Designing a minibinder against prefoldin subunit alpha 2

The surface this binder covers is a stretch of helix and the neighbouring strands on prefoldin subunit alpha 2 from Thermococcus. It mixes threonines, tyrosines and aliphatic side chains with a scattering of charges. The binder is a helical protein of 78 residues. All structures here come from calculation, and so does every effect on binding: none has been measured.

The target sequence: MAEEKKTRTLEQIQDEIRSYLGEIEYLRSQVGVIDATITDLRTVDATLAYLKEKGKGKEIYIPLGSGVAIRGKIENPDDVIMDVGAGILVGATVDEARENIEKRIKALMDLRLALLRKIEEDTRKVNELLKELQEMQPEKRE

The starting binder: SLQAKIARAISRFKNGEISLEEFKEELRKIGRESGDIDEFFFQYNIYKGILVEDEALMQEVTAAGLQVHLELKREAAQ

The predicted pose of the binder on its target:
């Protein structure tokens, strides 16, 4: 065990640090995407709550692109459409859509937590390797 | 109008005329003056799609709106 550690070179330690830092950067990027998705879902959830309570008869704008929109009016605020994947649209009530959104947020929060734990683990490994690297450099070893 | 105030605030932020923090402060003012912070947020989320085409900007605008909405809801509960 101790003899195996003594065979590790400065270059091997530096390579391991670089590898962990790369993984940390990748995982932080994924957390950022998850956070953006959760923000979008929470915004939709709040919009659906308002829609159900006060949406009937409200004027909305339907974008056509290039800064042009047509005016619409909400006739049936409890009848929404969800994309369930592969371009398939299904009808749902507001309560059904909000329940789906809540489940998706919980799953994303669980994934987010798992990624943060991995980042923490990798950060500890980097700190241990940095300390090991420092101990090798105070004296001439290579 | 509410929509006009929202459009001006988004346009100024989009064009770099105000910072993110100045944009949020403008949204707080609009929300407080609206008399109905839930209607403000509903219209904000519908109307932002007209002015914002860039995905990164849309993420910033969406996050700013949600943050302001939650702050105003918390203030109203006190």
């Amino acid at each position: 065990m101790a003899e195996e550690k003594k065979t590790r070179t400065l270059e091997q330690i530096q390579d391991e640090i670089r590898s962990y830092l790369g993984e940390i950067e990748y995982l932080r990027s994924q957390v950022g995407v998850i956070d953006a998705t959760i923000t979008d879902l929470r915004t939709v959830d709040a919009t659906l709550a308002y829609l159900k309570e006060k949406g009937k008869g409200k004027e909305i704008y339907i974008p056509l692109g290039s800064g042009v929109a047509i005016r619409g009016k909400i006739e049936n605020p409890d009848d929404v459409i969800m994309d369930v994947g592969a371009g398939i649209l299904v009808g749902a009530t507001v309560d059904e859509a909000r329940e789906n959104i809540e489940k998706r947020i919980k799953a994303l929060m669980d994934l987010r937590l798992a990624l943060l734990r991995k980042i923490e683990e990798d950060t500890r490994k980097v700190n241990e390797l940095l300390k090991e690297l420092q101990e090798m450099q105070p004296e001439k070893r290579e | 109008s509410l929509q006009a105030k929202i459009a001006r605030a988004i346009s100024r932020f989009k064009n770099g005329e105000i910072s993110l923090e100045e944009f949020k402060e403008e949204l707080r003012k609009i929300g407080r003056e609206s008399g109905d912070i839930d209607e403000f947020f509903f219209q904000y989320n519908i109307y932002k799609g007209i002015l914002v085409e860039d995905e990164a900007l849309m993420q910033e605008v969406t996050a700013a709106g949600l943050q302001v909405h939650l702050e105003l809801k918390r203030e109203a509960a006190q």

At the start, the binder's third helix makes most of the contacts, with its fourth helix resting against the target's T39 and T43. Each variant is built on the best design so far, called the reference, and compared with it. Mutations always refer to the binder.

We begin with Q43K, in the third helix, where the glutamine only grazes the target's E59. Predicted affinity is about the same. The lysine finds no lasting partner despite the nearby acid, while elsewhere the binder's Q3 picks up the target's Y61 and its L66 reaches the target's R42. A flexible charge left in water probably adds little, and the reference stays as it is.

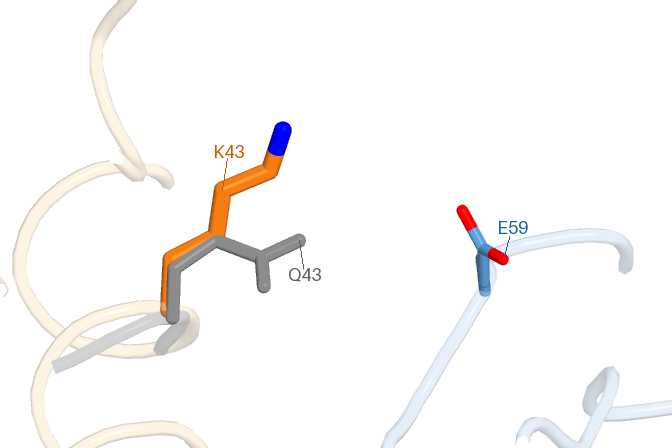
Q43K beside the target's E59, with the old side chain gray, the new one orange and target residues blue, as in all the close-ups. Only one of the repeated predictions is pictured each time, with dashes for its possible hydrogen bonds; some don't hold up in repeat predictions, and the text doesn't count them.

Y47W/L70E changes a third-helix tyrosine that lies against the target's Y61 and a fourth-helix leucine with no steady target contact. This variant comes out ahead in the prediction and becomes the reference. W47 still rests on Y61, E70 stays clear of the target, and the binder's Q43 gains a hydrogen bond to the backbone of the target's E59. The broader ring may cover Y61 better, or the glutamate may suit an exposed position; their contributions cannot be separated.

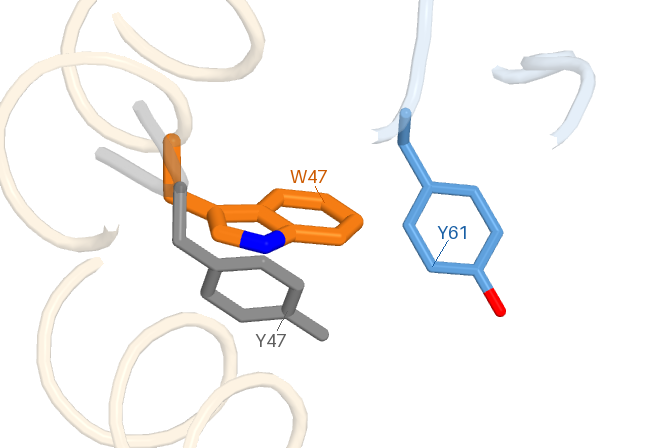
Y47W and the target's Y61.

E39L/W47I alters two residues of the third helix. The glutamate lies along the target's Y50 and forms a salt bridge with its K58, and the tryptophan covers its Y61. Predicted affinity is far lower, and no reliable bound arrangement emerges. Leucine cannot pair with a lysine's charge and isoleucine lacks a flat aromatic face, so either loss could be responsible.

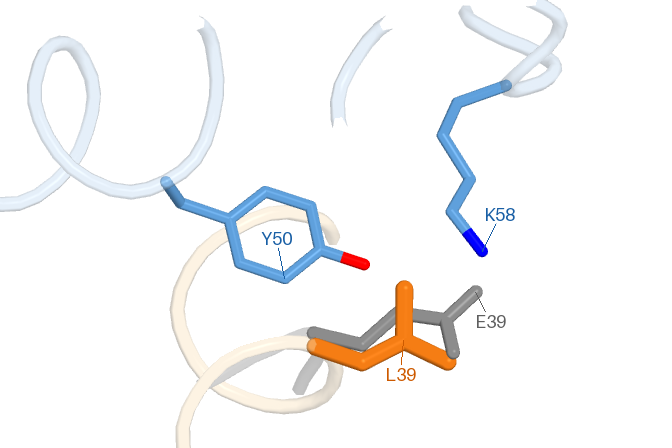
E39L with the target's Y50 and K58.

In the first helix, Q3E replaces a glutamine that touches the target's Y61 and hydrogen-bonds to the backbone of its E59. The mutation is expected to enhance affinity, and it is carried forward. E3 trades those contacts for a salt bridge with the target's R71. Glutamate is nearly the same shape as glutamine, so the charge is the likely source of the gain, even though the binder's N45 and Q59 lose their packing on the target's T43 and A36.

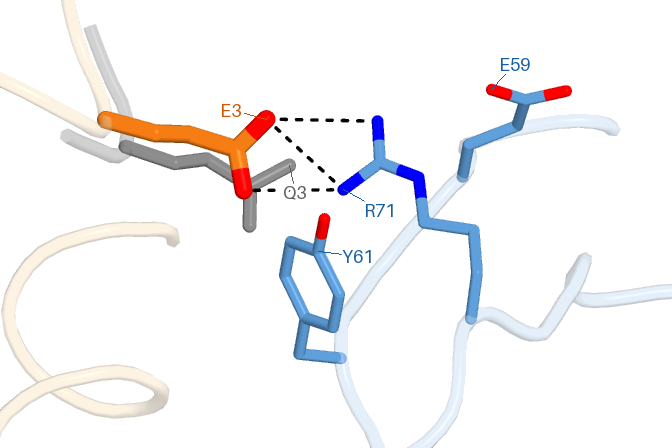
Q3E among the target's E59, Y61 and R71.

T62Y puts an aromatic ring in the fourth helix, where the threonine sits against the target's T43. It underperforms badly in silico, leaving the binder's placement uncertain. The two helices probably approach too closely here to admit a tyrosine.

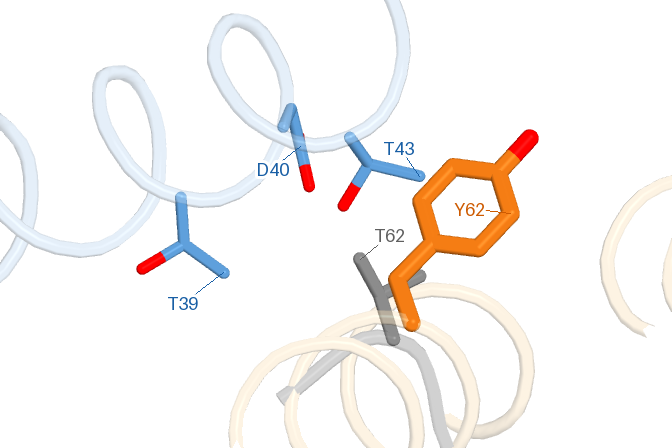
T62Y opposite the target's T39, D40 and T43.

T62P swaps the same threonine, the neighbour of the target's T43, for proline. Predicted affinity again falls far below the reference, with no dependable model of the complex. Proline is compact, so bulk is an unlikely cause this time. It cannot donate a backbone hydrogen bond and may distort the fourth helix.

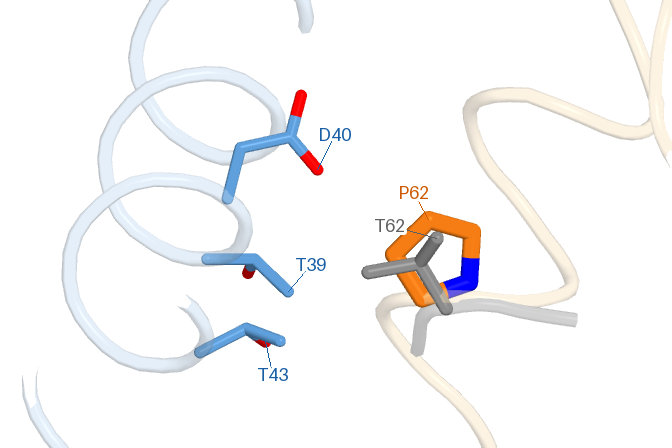
T62P with the target's T39, D40 and T43.

A turn further along that helix, L66H replaces a leucine that leans on the target's T39. The variant comes out behind in the prediction. The histidine touches both T39 and the target's R42, while the binder's T62 slips off the target's T43. A polar ring may be a poorer partner than leucine for a threonine methyl and the carbon stem of an arginine. Touching more of the target is no guarantee of improvement.

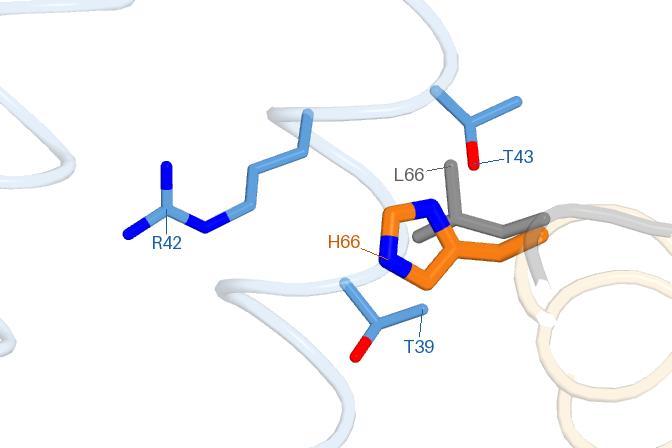
L66H near the target's T39, R42 and T43.

I50M changes a third-helix isoleucine nestled among the target's Y61, P63 and A69. It is expected to reduce affinity sharply. Methionine keeps only A69. The binder's E39 gains a hydrogen bond to the target's Y50, but its E3 loses the salt bridge to R71 and its F42 loses contact with L51. Both side chains are hydrophobic, which points to shape: the stiff, branched isoleucine may seat the helix in a way that a flexible chain cannot.

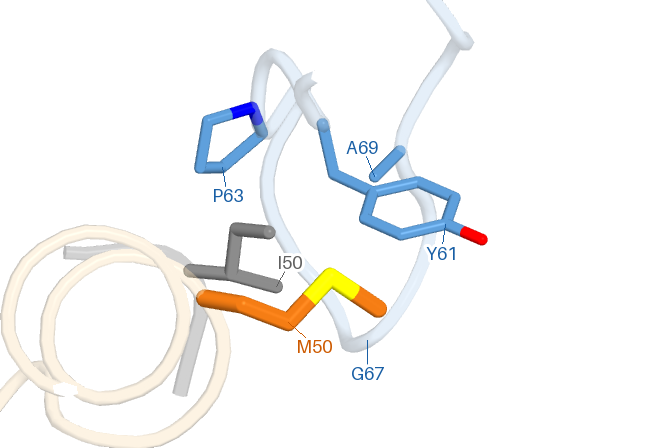
I50M with the target's Y61, P63, G67 and A69.

F42E concerns the third-helix phenylalanine that fits between the target's T47, Y50, L51 and I60. Predicted affinity is far lower, and the model settles on no convincing complex. That pocket is largely nonpolar, so a carboxylate would likely give up its water and get little in return.

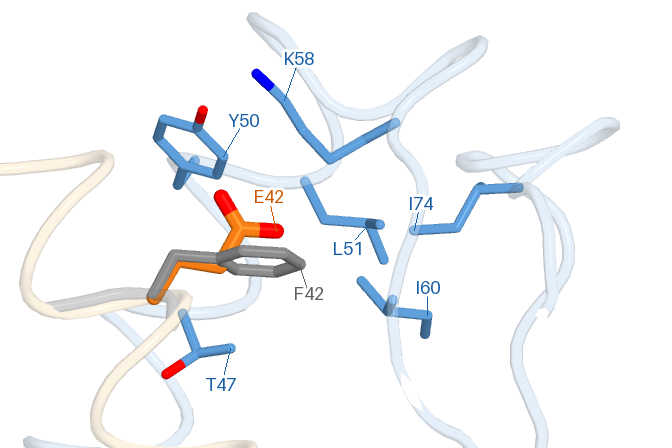
F42E, laid onto the earlier design's pose, with the target's T47, Y50, L51, K58, I60 and I74.

F42Y adds a hydroxyl to the same ring, in the same pocket between the target's helix and strand. This variant also lands far behind in the prediction, without a trustworthy binding position. The pocket may lack either the room or a hydrogen-bond partner for the hydroxyl. Being aromatic is apparently not enough.

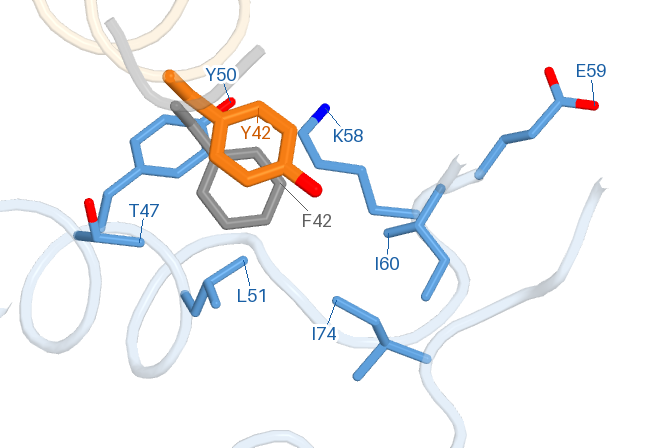
F42Y among the target's T47, Y50, L51, K58, E59, I60 and I74.

G49K gives a side chain to a third-helix glycine that has no steady contact with the target. It outperforms the reference in silico and takes its place. The lysine just brushes the target's P63, and the binder's N45 exchanges a hydrogen bond to the target's T47 for packing on T43. These small shifts hardly explain the gain. Lysine favors a helix more than glycine does, so it may steady the binder's main contact surface.

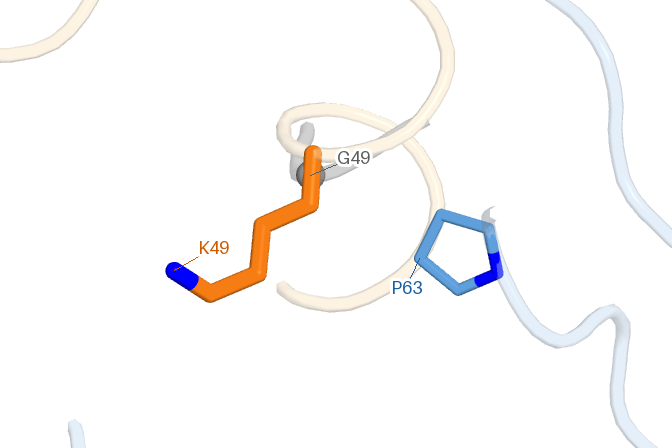
G49K next to the target's P63.

E3Q/W47F/I50L/T62S makes conservative changes to the binder's partners for the target's R71 (E3), Y61 (W47), the Y61, P63 and A69 patch (I50), and T43 (T62). Predicted affinity drops steeply. Q3 lies on Y61 without the salt bridge, F47 keeps Y61, and L50 shifts onto the target's G67, V68 and A69. S62 makes only glancing contact, and the binder's F41 leaves T43. Despite new hydrogen bonds from the binder's Q43 and N45, the combined changes seem to loosen the fit, with no single mutation clearly to blame.

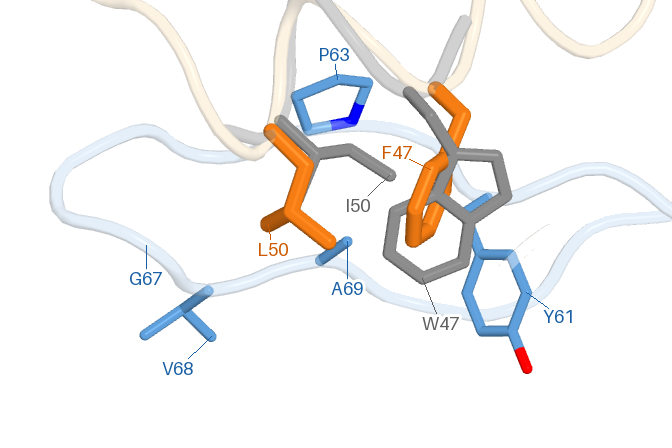
I50L and W47F with the target's Y61, P63, G67, V68 and A69.

E3K/K49G/Q67E/H69Y reverses the charge facing the target's R71 and removes the lysine beside its P63. In the fourth helix, it changes a glutamine with no steady contact and a histidine that skims the target's A46. The set is expected to reduce affinity greatly. K3 pairs with the target's E59, G49 remains at the fringe of P63, E67 finds no partner, and Y69 settles on A46. The binder's N45 and T62 both lose T43, and its I50 loses P63. Giving up the earlier gains at positions 3 and 49 is a plausible cause.

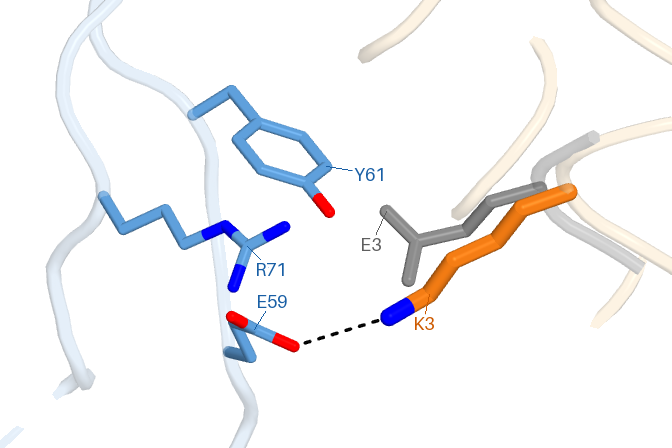
E3K with the target's E59, Y61 and R71.

E3V/F42L/I50L/A63G changes the glutamate paired with the target's R71, the phenylalanine in its pocket, the isoleucine by its P63, and a fourth-helix alanine that grazes its T39. The variant falls far behind in the prediction and yields no clear docking arrangement. It removes a charge pair, reshapes two hydrophobic contacts and puts glycine in a helix, any of which could contribute.

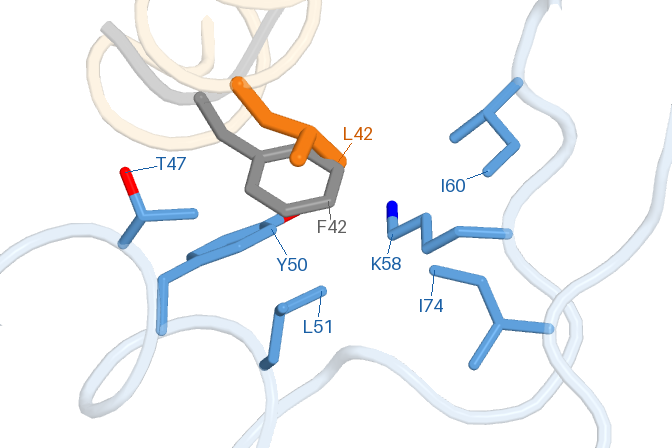
F42L with the target's T47, Y50, L51, K58, I60 and I74.

A4E/L66F/H69Y/A76E replaces two alanines with no steady target contact, the leucine now lying on the target's T39 and R42, and the histidine near its A46. Predicted affinity is higher, making this the new reference. F66 keeps both partners, Y69 packs against A46, and neither glutamate engages the target. Meanwhile the binder's I50 loses Y61 and its T62 eases off T43. The larger rings may cover the target's helix better, but neither is tested alone, and H69Y also appeared in a variant that fared much worse.

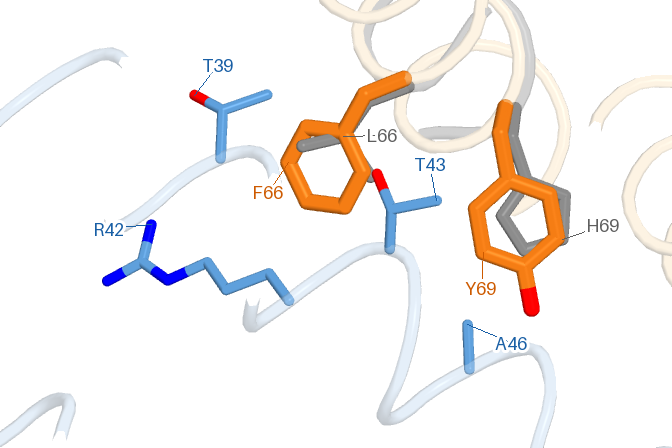
L66F and H69Y along the target's T39, R42, T43 and A46.

F42H/N45E/I50Q/T62S changes the pocket phenylalanine, which now also touches the target's K58, and the isoleucine on its P63 and A69. It also replaces an asparagine and a threonine that sit lightly against the target's helix around T43. The variant underperforms by a wide margin in silico, and its bound position cannot be modelled with confidence. Making both hydrophobic anchors polar is a likely reason, though the other mutations may share the cost.

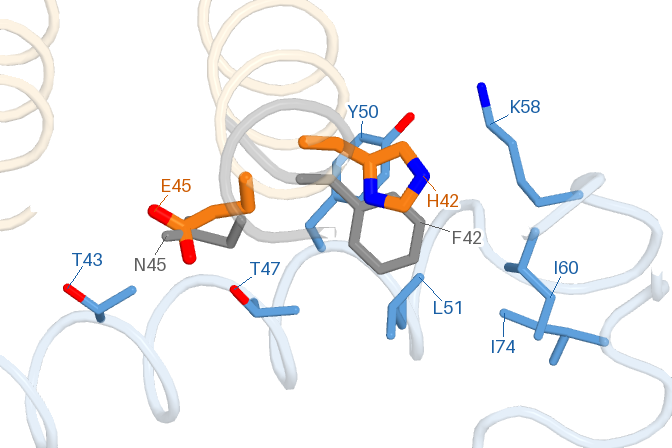
F42H and N45E with the target's T43, T47, Y50, L51, K58, I60 and I74.

The best design overall therefore carries Q3E/A4E/Y47W/G49K/L66F/H69Y/L70E/A76E. Its predicted affinity is far higher than the starting binder's, and its interface is modelled with confidence.

Its sequence: SLEEKIARAISRFKNGEISLEEFKEELRKIGRESGDIDEFFFQYNIWKKILVEDEALMQEVTAAGFQVYEELKREEAQ

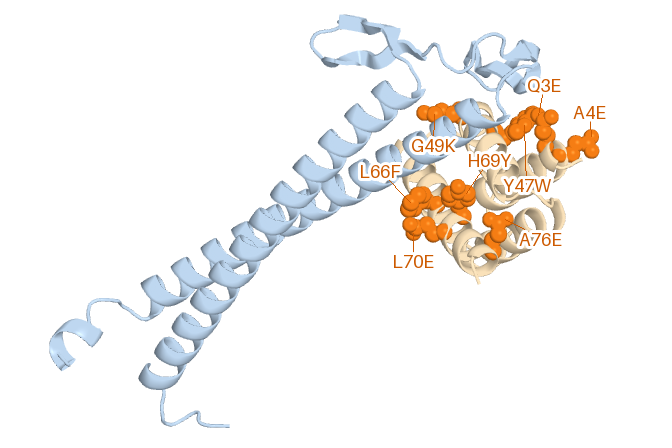
The final complex, with the target pale blue, the binder pale orange and side chains that differ from the start as orange spheres.

For this target, the predictions favor a closely fitted hydrophobic centre on the binder's third helix: phenylalanine at 42 in the pocket of T47, Y50, L51 and I60, isoleucine at 50 over P63 and A69, and an aromatic, here tryptophan, at 47 against Y61. The binder's F41 and I46 pack alongside, untested by mutation. Around that centre, binder acids meet target bases, E3 with R71, E39 with K58 and D36 with K54, with the clearest support for E3.

The predictions also favor lysine over glycine at binder position 49 and keeping threonine at 62. They accept phenylalanine at 66 and tyrosine at 69 along the target's helix, though only as part of a group. The changes to avoid are charge or added polarity at 42, methionine at 50, tyrosine or proline at 62, and histidine at 66.